# Reshaping a minibinder against an OsmC family peroxiredoxin

The starting design is a 92-residue minibinder that lays its third and fourth helices against the strands of an OsmC family peroxiredoxin from Methanosarcinales. The loop between those helices reaches a neighbouring helical patch. All structures and binding effects described here are computed, not measured in a laboratory.

Target sequence: MEDKFLFSNTLKWNSGYQATMFFGDKASFEFATPPEFHGPEGFISPEELFVASAHACALTTFIARTKKAGINILSYESSAEGTLEKVEGVRRFTTIVVKPRIKTDGDKETVKEIVKQVEQNALVFNSMKADVTIDAIIE

Starting binder sequence: SNYSPEAEELVRKYSAQLQALPSAEEQMAFIRRVYAELAGLSPRTAFYILYRMKEAGGFDRSSPVADLFREHFRELHRELERERAEQERRQQ

Here is the predicted structure of the unmutated complex.
Amino acid sequence: MEDKFLFSNTLKWNSGYQATMFFGDKASFEFATPPEFHGPEGFISPEELFVASAHACALTTFIARTKKAGINILSYESSAEGTLEKVEGVRRFTTIVVKPRIKTDGDKETVKEIVKQVEQNALVFNSMKADVTIDAIIE
Amino acid sequence: SNYSPEAEELVRKYSAQLQALPSAEEQMAFIRRVYAELAGLSPRTAFYILYRMKEAGGFDRSSPVADLFREHFRELHRELERERAEQERRQQ
Repeated sequence: MEDKFLFSNTLKWNSGYQATMFFGDKASFEFATPPEFHGPEGFISPEELFVASAHACALTTFIARTKKAGINILSYESSAEGTLEKVEGVRRFTTIVVKPRIKTDGDKETVKEIVKQVEQNALVFNSMKADVTIDAIIE
Repeated sequence: SNYSPEAEELVRKYSAQLQALPSAEEQMAFIRRVYAELAGLSPRTAFYILYRMKEAGGFDRSSPVADLFREHFRELHRELERERAEQERRQQ
């Protein structure tokens, strides 16, 4: 049981390239093929969701490790960008760059080391062929 | 591929050379030399070559070799961002 964890979602197709994603009783959102691939404007895309999974995992792993280290984090705001390109005839993500701005009253060198540990160990990154790199500003 | 046949040949050449080295120290020294040699290429092409080398090498995410690649990726990404910011400024 504790060695295996299941995570799931469901979706309902609405029309064209557009659907609704459901996360049980928690949340739902509309998504579509992005305009870059001839989808409609104004929807979250599968490509953005892929980047978002790494972006979110960077935060949650960082928070877990700073709590374990007893370091107080005053704020955390970040952006992320993924590059999708052809590699040997196959379109895939090659990089995701996460750029957090972190405010702390703790030791900044320790926070820099924790960021390196997040790059090395975040669970979602282990399942990605894309390289996930964190370029943090620590204040 | 979004990259020239010459870039793909460098990927193959440098990946083979990297994998032939017996230690992390020698591998890291080689990666630093390749990074310097790629300075004449666009940051996007340099990133692609290094990314492909890292992928082919299959390095553990926590290894110092992987860390060095990511150090170079951070620098190249910063260069790309600077170029985009300058291009946007010129277009205003």

Each step changes the parent, meaning the best design so far, and is compared with it. Only an improvement replaces the parent.

## The strand face and its charged rim

In step 1, the Y3F and H77R variant loses much of the parent's predicted binding strength. In the parent, binder Tyr3, in the N-terminal loop, hydrogen-bonds to target Glu85, while His77 on helix 4 rests against target Val97. Phenylalanine lacks the bonding hydroxyl, and arginine adds length and charge. The variant cannot be placed reliably on the target, and neither change can be blamed alone.

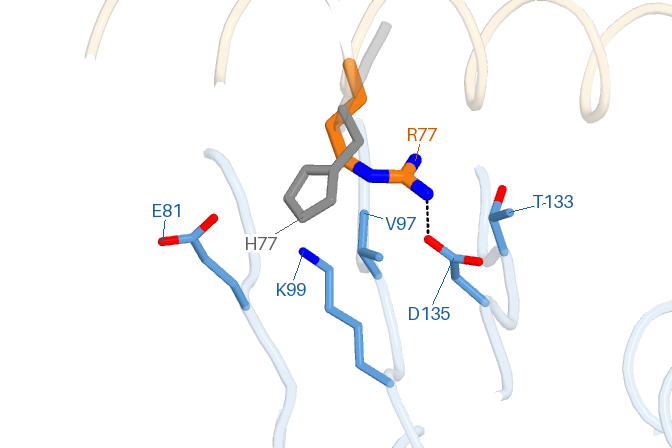
H77R near target Glu81, Val97 and Lys99, with the old side chain gray, the new one orange and target residues blue. Throughout, dashed lines are the polar contacts of just the one model drawn; only those that persist from model to model count as bonds in the text.

Step 2, Y51R with E55D, is predicted to make the binder stick far less tightly. Both positions lie on helix 3. Binder Tyr51 hydrogen-bonds to target Arg92 and the Lys129 backbone, and binder Glu55 forms a salt bridge with the same arginine. No dependable complex emerges, but a new positive charge near Arg92 and a shorter acid could both weaken this patch.

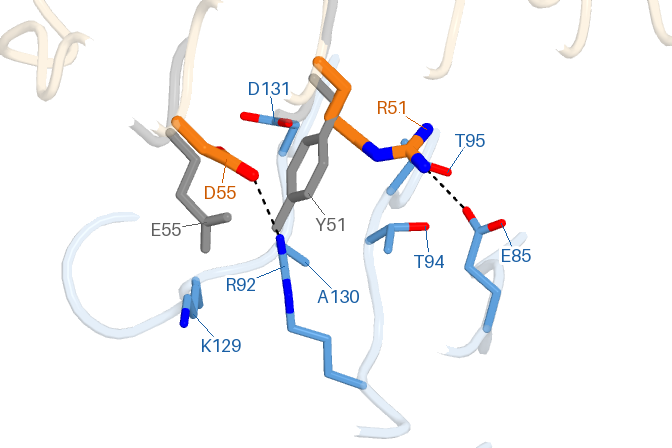
Y51R and E55D beside target Arg92, Thr94, Lys129 and Asp131.

Step 3 places R52K and R78L on the binder; computed affinity is greatly decreased. The parent's Arg52, on helix 3, pairs with target Glu88, and its Arg78, on helix 4, pairs with target Asp135. Lysine keeps the charge with less reach, whereas leucine cannot form a salt bridge. Either could matter, though the variant's contacts are too uncertain to read.

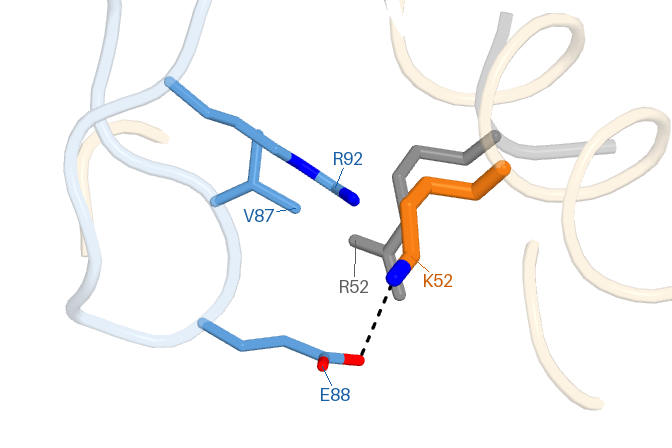
R52K beside target Val87, Glu88 and Arg92.

With F47L and H77R in step 4, predicted affinity rises, and both changes are carried forward. On helix 3, binder Phe47 lay against target Thr94 and Thr95, whereas leucine only grazes Thr95. Binder Arg77 keeps the Val97 contact and adds a salt bridge to target Glu81 and hydrogen bonds to target Thr83 and Thr95. Elsewhere, binder Asn2 gains a hydrogen bond to the target Lys86 backbone. This step alone cannot say which change helps.

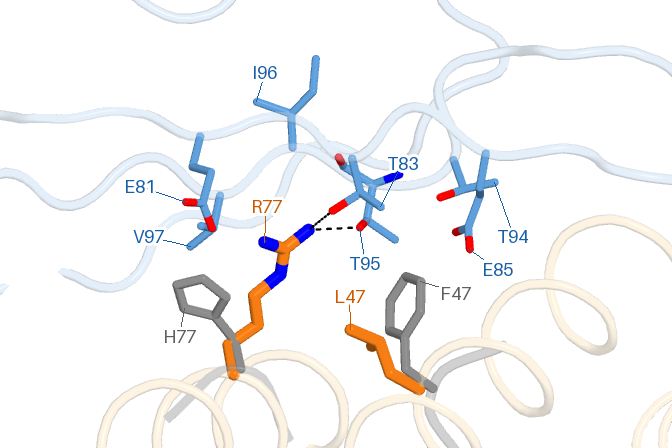
F47L and H77R against target Glu81, Thr83, Thr94, Thr95 and Val97.

## Around target Glu119 and Asp131

In step 5, the modelled interaction of the R70N variant is much weaker than the parent's. Binder Arg70, on helix 4, forms salt bridges with target Glu119 and Asp131. Asparagine hydrogen-bonds to Glu119 but makes neither bridge, and binder Phe73 and Arg74 lose packing as well. This acidic patch appears to need a long, positive side chain.

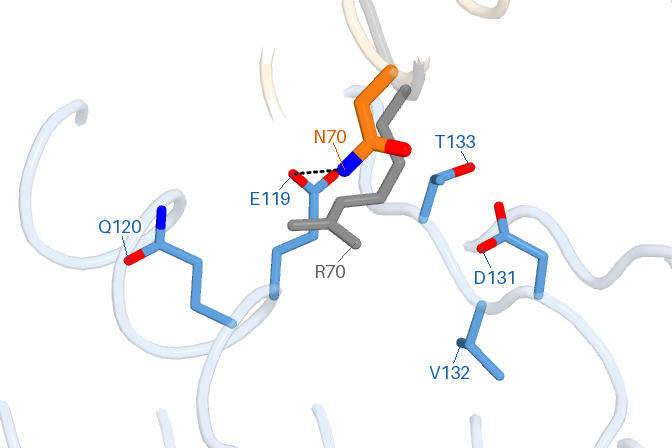
R70N among target Glu119, Asp131 and Thr133.

Put simply, Y51M with R61V in step 6 is expected to loosen binding greatly. Methionine cannot reproduce the hydrogen bonds of binder Tyr51. Valine is probably too short to replace binder Arg61, which extends from its loop to bond with the backbones of target Glu119 and Val132 and lie against Gln120 and Phe125. Without a trustworthy structure of the variant, both explanations remain tentative.

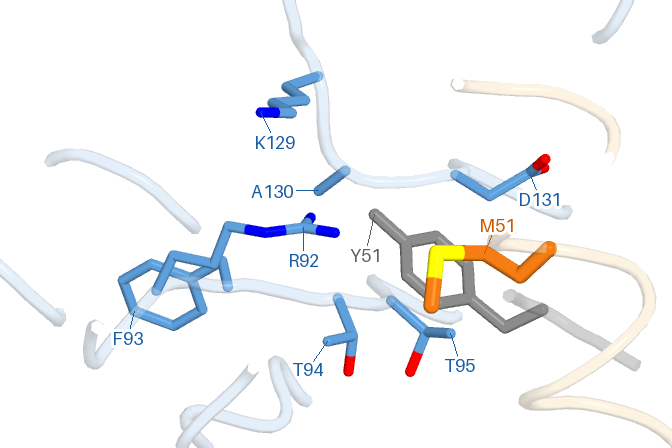
Y51M near target Arg92, Thr94, Thr95 and Asp131.

## Helix 4 beside target Glu81

Step 7 introduces R84H; predicted affinity roughly matches that of the parent, which is retained. Binder Arg84 forms a salt bridge with target Glu81, while histidine makes no lasting contact. The bridge seems to contribute little, as is common for charge pairs exposed to water.

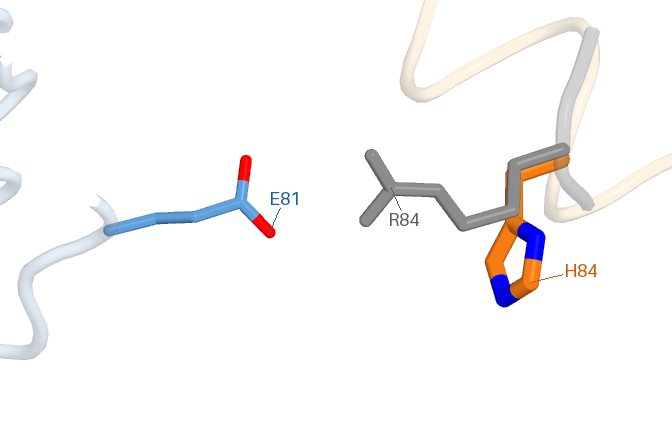
R84H beside target Glu81.

With R77H in step 8, computed affinity rises, and this reversion becomes the parent. Binder His77 keeps the contact with target Val97 but gives up arginine's bonds to target Glu81, Thr83 and Thr95, while binder Asp67 regains packing against target Lys116. These contacts do not readily explain the gain. The design now differs from the start only by F47L, so leucine earns the credit for step 4, despite arginine's richer contacts.

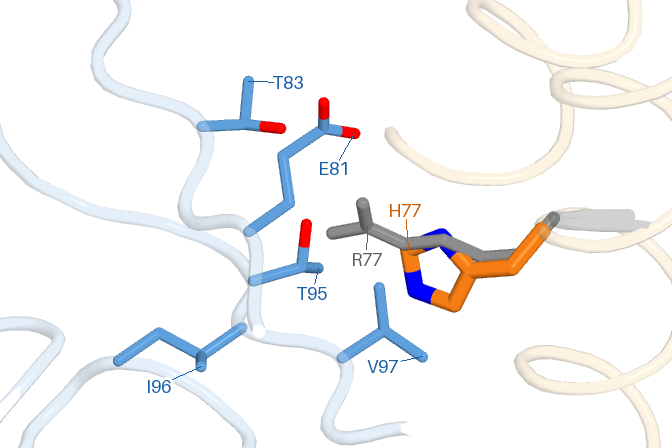
R77H near target Glu81, Thr83, Thr95 and Val97.

## Where both helices meet the strands

In step 9, the E55W and R74T variant loses a great deal of predicted strength. Binder Trp55 touches target Lys129 in place of the salt bridge to Arg92. On helix 4, Thr74 still touches target Asp135, but lacks arginine's bridge to Glu119 and hydrogen bond to the Ile134 backbone. Packing apparently fails to replace these polar links, though the two changes are not separated.

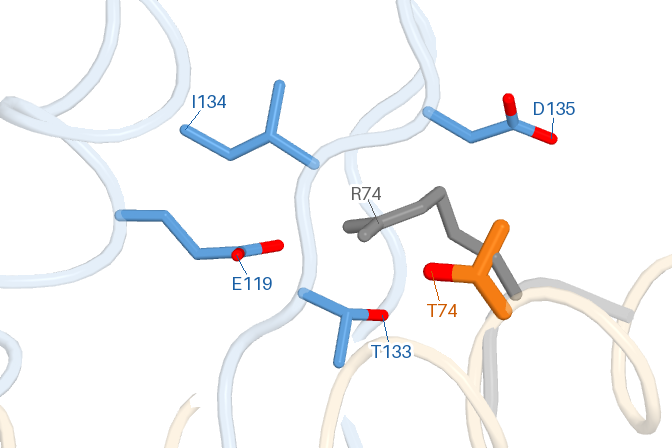
R74T beside target Glu119, Thr133, Ile134 and Asp135.

Step 10, F73I, makes the binder stick less tightly in the prediction. Binder Phe73, on helix 4, leans on target Asp131; isoleucine only brushes Asp131 and Thr133. Binder Arg70 also loses its packing against Asp131, suggesting that the smaller side chain leaves a looser fit in this parent.

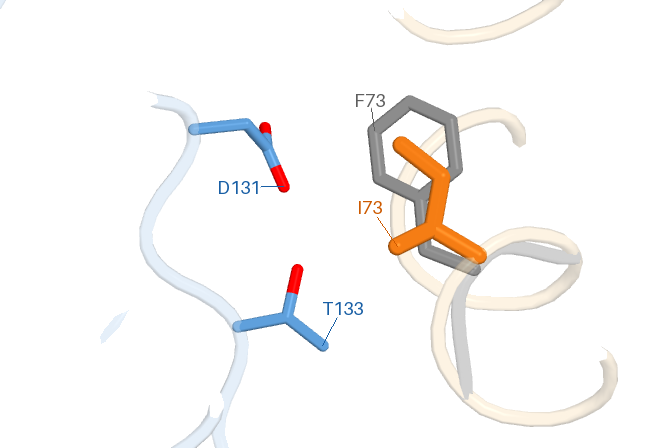
F73I beside target Asp131 and Thr133.

Step 11 combines Y51V and F73I; modelled affinity is increased, and both changes enter the parent. Binder Val51 loses tyrosine's hydrogen bonds but still sits against target Thr94, Thr95 and Asp131, and binder Ile73 now settles onto Asp131. Since F73I alone was unfavorable, Y51V makes the difference, at least alongside Ile73. Compact valine may let the two helices seat differently, so that isoleucine can reach the target.

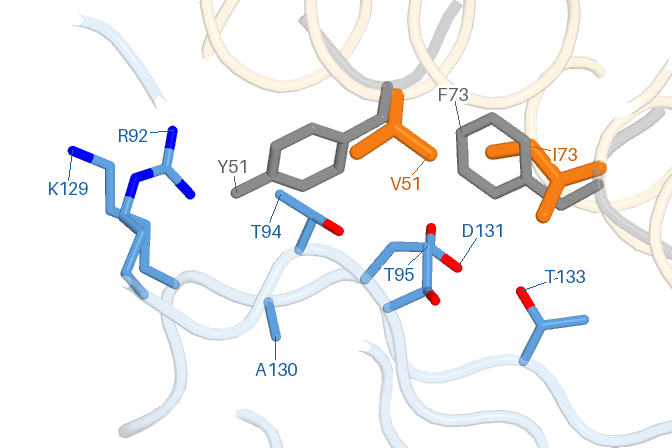
Y51V and F73I against target Thr94, Thr95, Asp131 and Thr133.

With S62A and R70I in step 12, predicted affinity falls steeply. In the binder's loop, Ala62 loses serine's contact with target Gln120. Binder Ile70 still touches target Glu119 but cannot pair with its charge. That echoes step 5, although the loop change may share the blame.

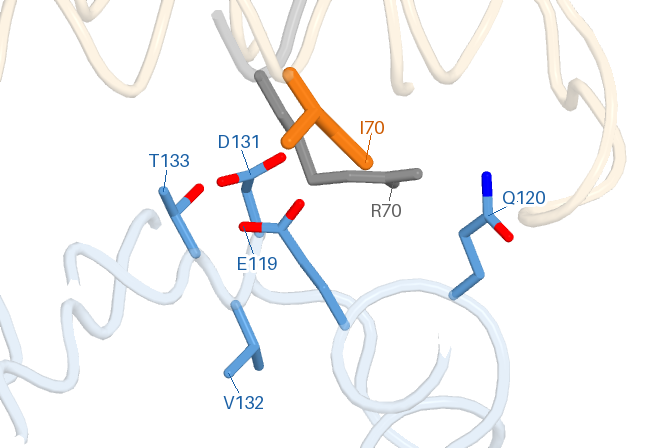
R70I near target Glu119, Gln120 and Asp131.

In step 13, the computed interaction of the L47G and E81M variant is far weaker than the parent's. Binder Gly47 loses the contact with target Thr95, and glycine also tends to destabilize helices. On helix 4, the binder's own Glu81 had formed a salt bridge with target Lys99, which methionine merely skims. Either loss could account for the drop.

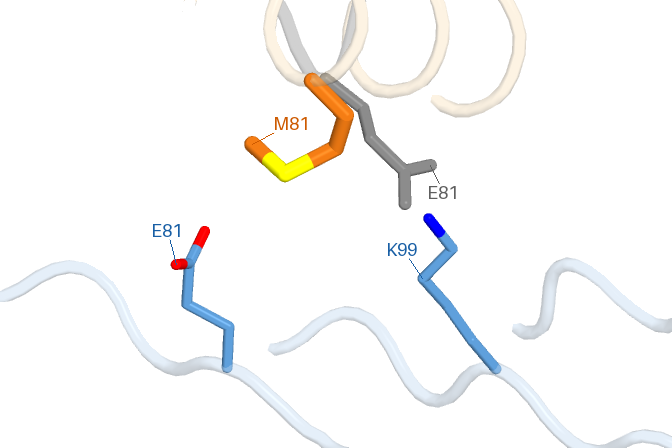
Binder change E81M near target Glu81 and Lys99.

Step 14, R70I with R74V, is predicted to make the binder hold far less tightly. Both binder arginines form salt bridges with target Glu119, which neither hydrophobic replacement can do. The variant has no reliable placement, but the result fits the other losses at these positions.

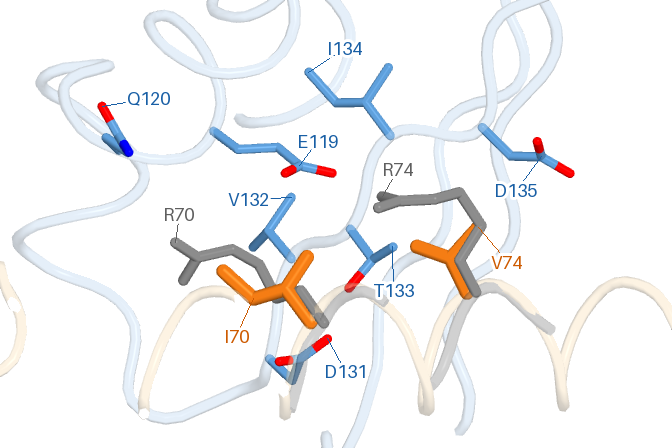
R70I and R74V, with the variant laid onto the parent's pose, near target Glu119, Thr133, Ile134 and Asp135.

## The polar flanks and the threonine patch

Step 15 places Y3F and D67Q on the binder; expected affinity is sharply decreased. Binder Phe3 still touches target Glu85 but loses the hydrogen bond, and binder Asn2 loses its bond to the target Lys86 backbone. On helix 4, Gln67 scarcely reaches target Gln120, to which aspartate hydrogen-bonded. Both variants containing Y3F fare badly, which suggests, without proving, that the hydroxyl matters.

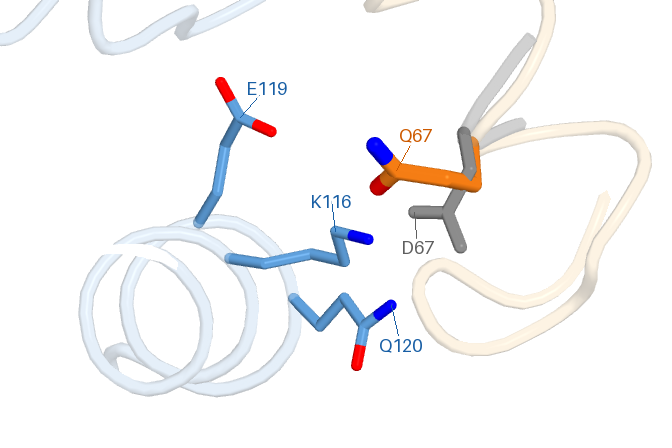
D67Q near target Lys116, Glu119 and Gln120.

With V51E and H77R in step 16, predicted affinity falls a long way. In the parent, Val51 lies against target Thr94, Thr95 and Asp131, and His77 against target Thr95 and Val97. The new contacts cannot be established, but glutamate could repel Asp131, and arginine was already the poorer choice at binder position 77 in step 8.

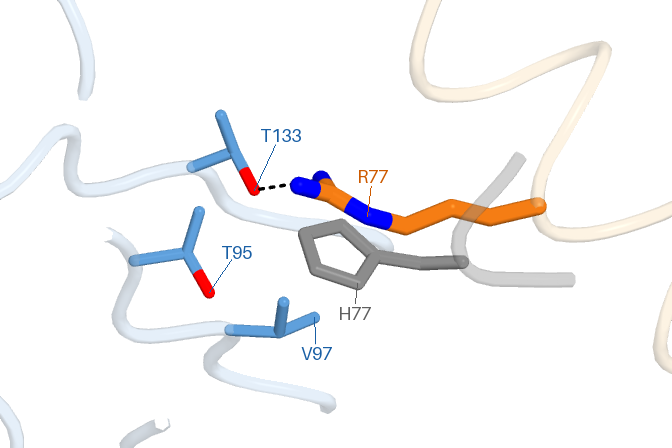
H77R near target Thr95, Val97 and Thr133.

## The interface as a whole

The best design comes from step 11. It carries F47L, Y51V and F73I, has a confidently modelled interface, and is predicted to bind far better than the start.

Its sequence: SNYSPEAEELVRKYSAQLQALPSAEEQMAFIRRVYAELAGLSPRTALYILVRMKEAGGFDRSSPVADLFREHIRELHRELERERAEQERRQQ

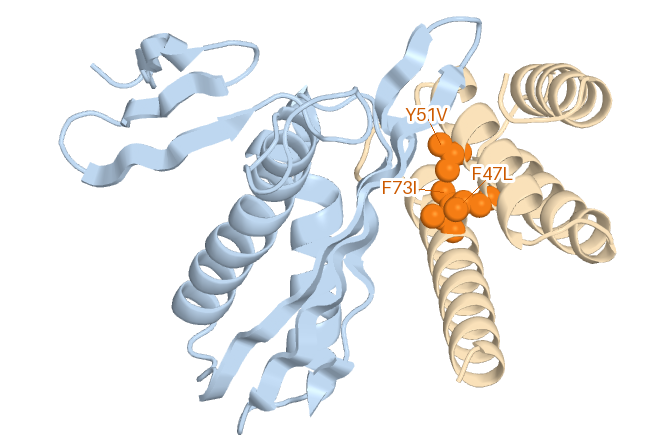
The whole complex, with the target pale blue, the binder pale orange and the side chains changed by F47L, Y51V and F73I as orange spheres.

The predictions favor moderately sized hydrophobic side chains against target Thr94, Thr95 and Asp131: leucine at binder position 47, and valine at 51 together with isoleucine at 73. Beside target Val97, they prefer histidine to arginine at binder position 77.

Around that packing, they favor long, positive side chains facing target Glu119, most clearly binder Arg70 and probably Arg74. Paired changes give less direct support for keeping binder Tyr3, Arg61 and Asp67 as hydrogen-bond partners, and binder Arg52, Glu55, Arg78 and Glu81 as salt-bridge partners. Binder Arg84 appears dispensable.

The predictions discourage removing the charge at binder position 70 or introducing Ile73 while Tyr51 remains. More tentatively, they also discourage a charge at position 51 and glycine at 47.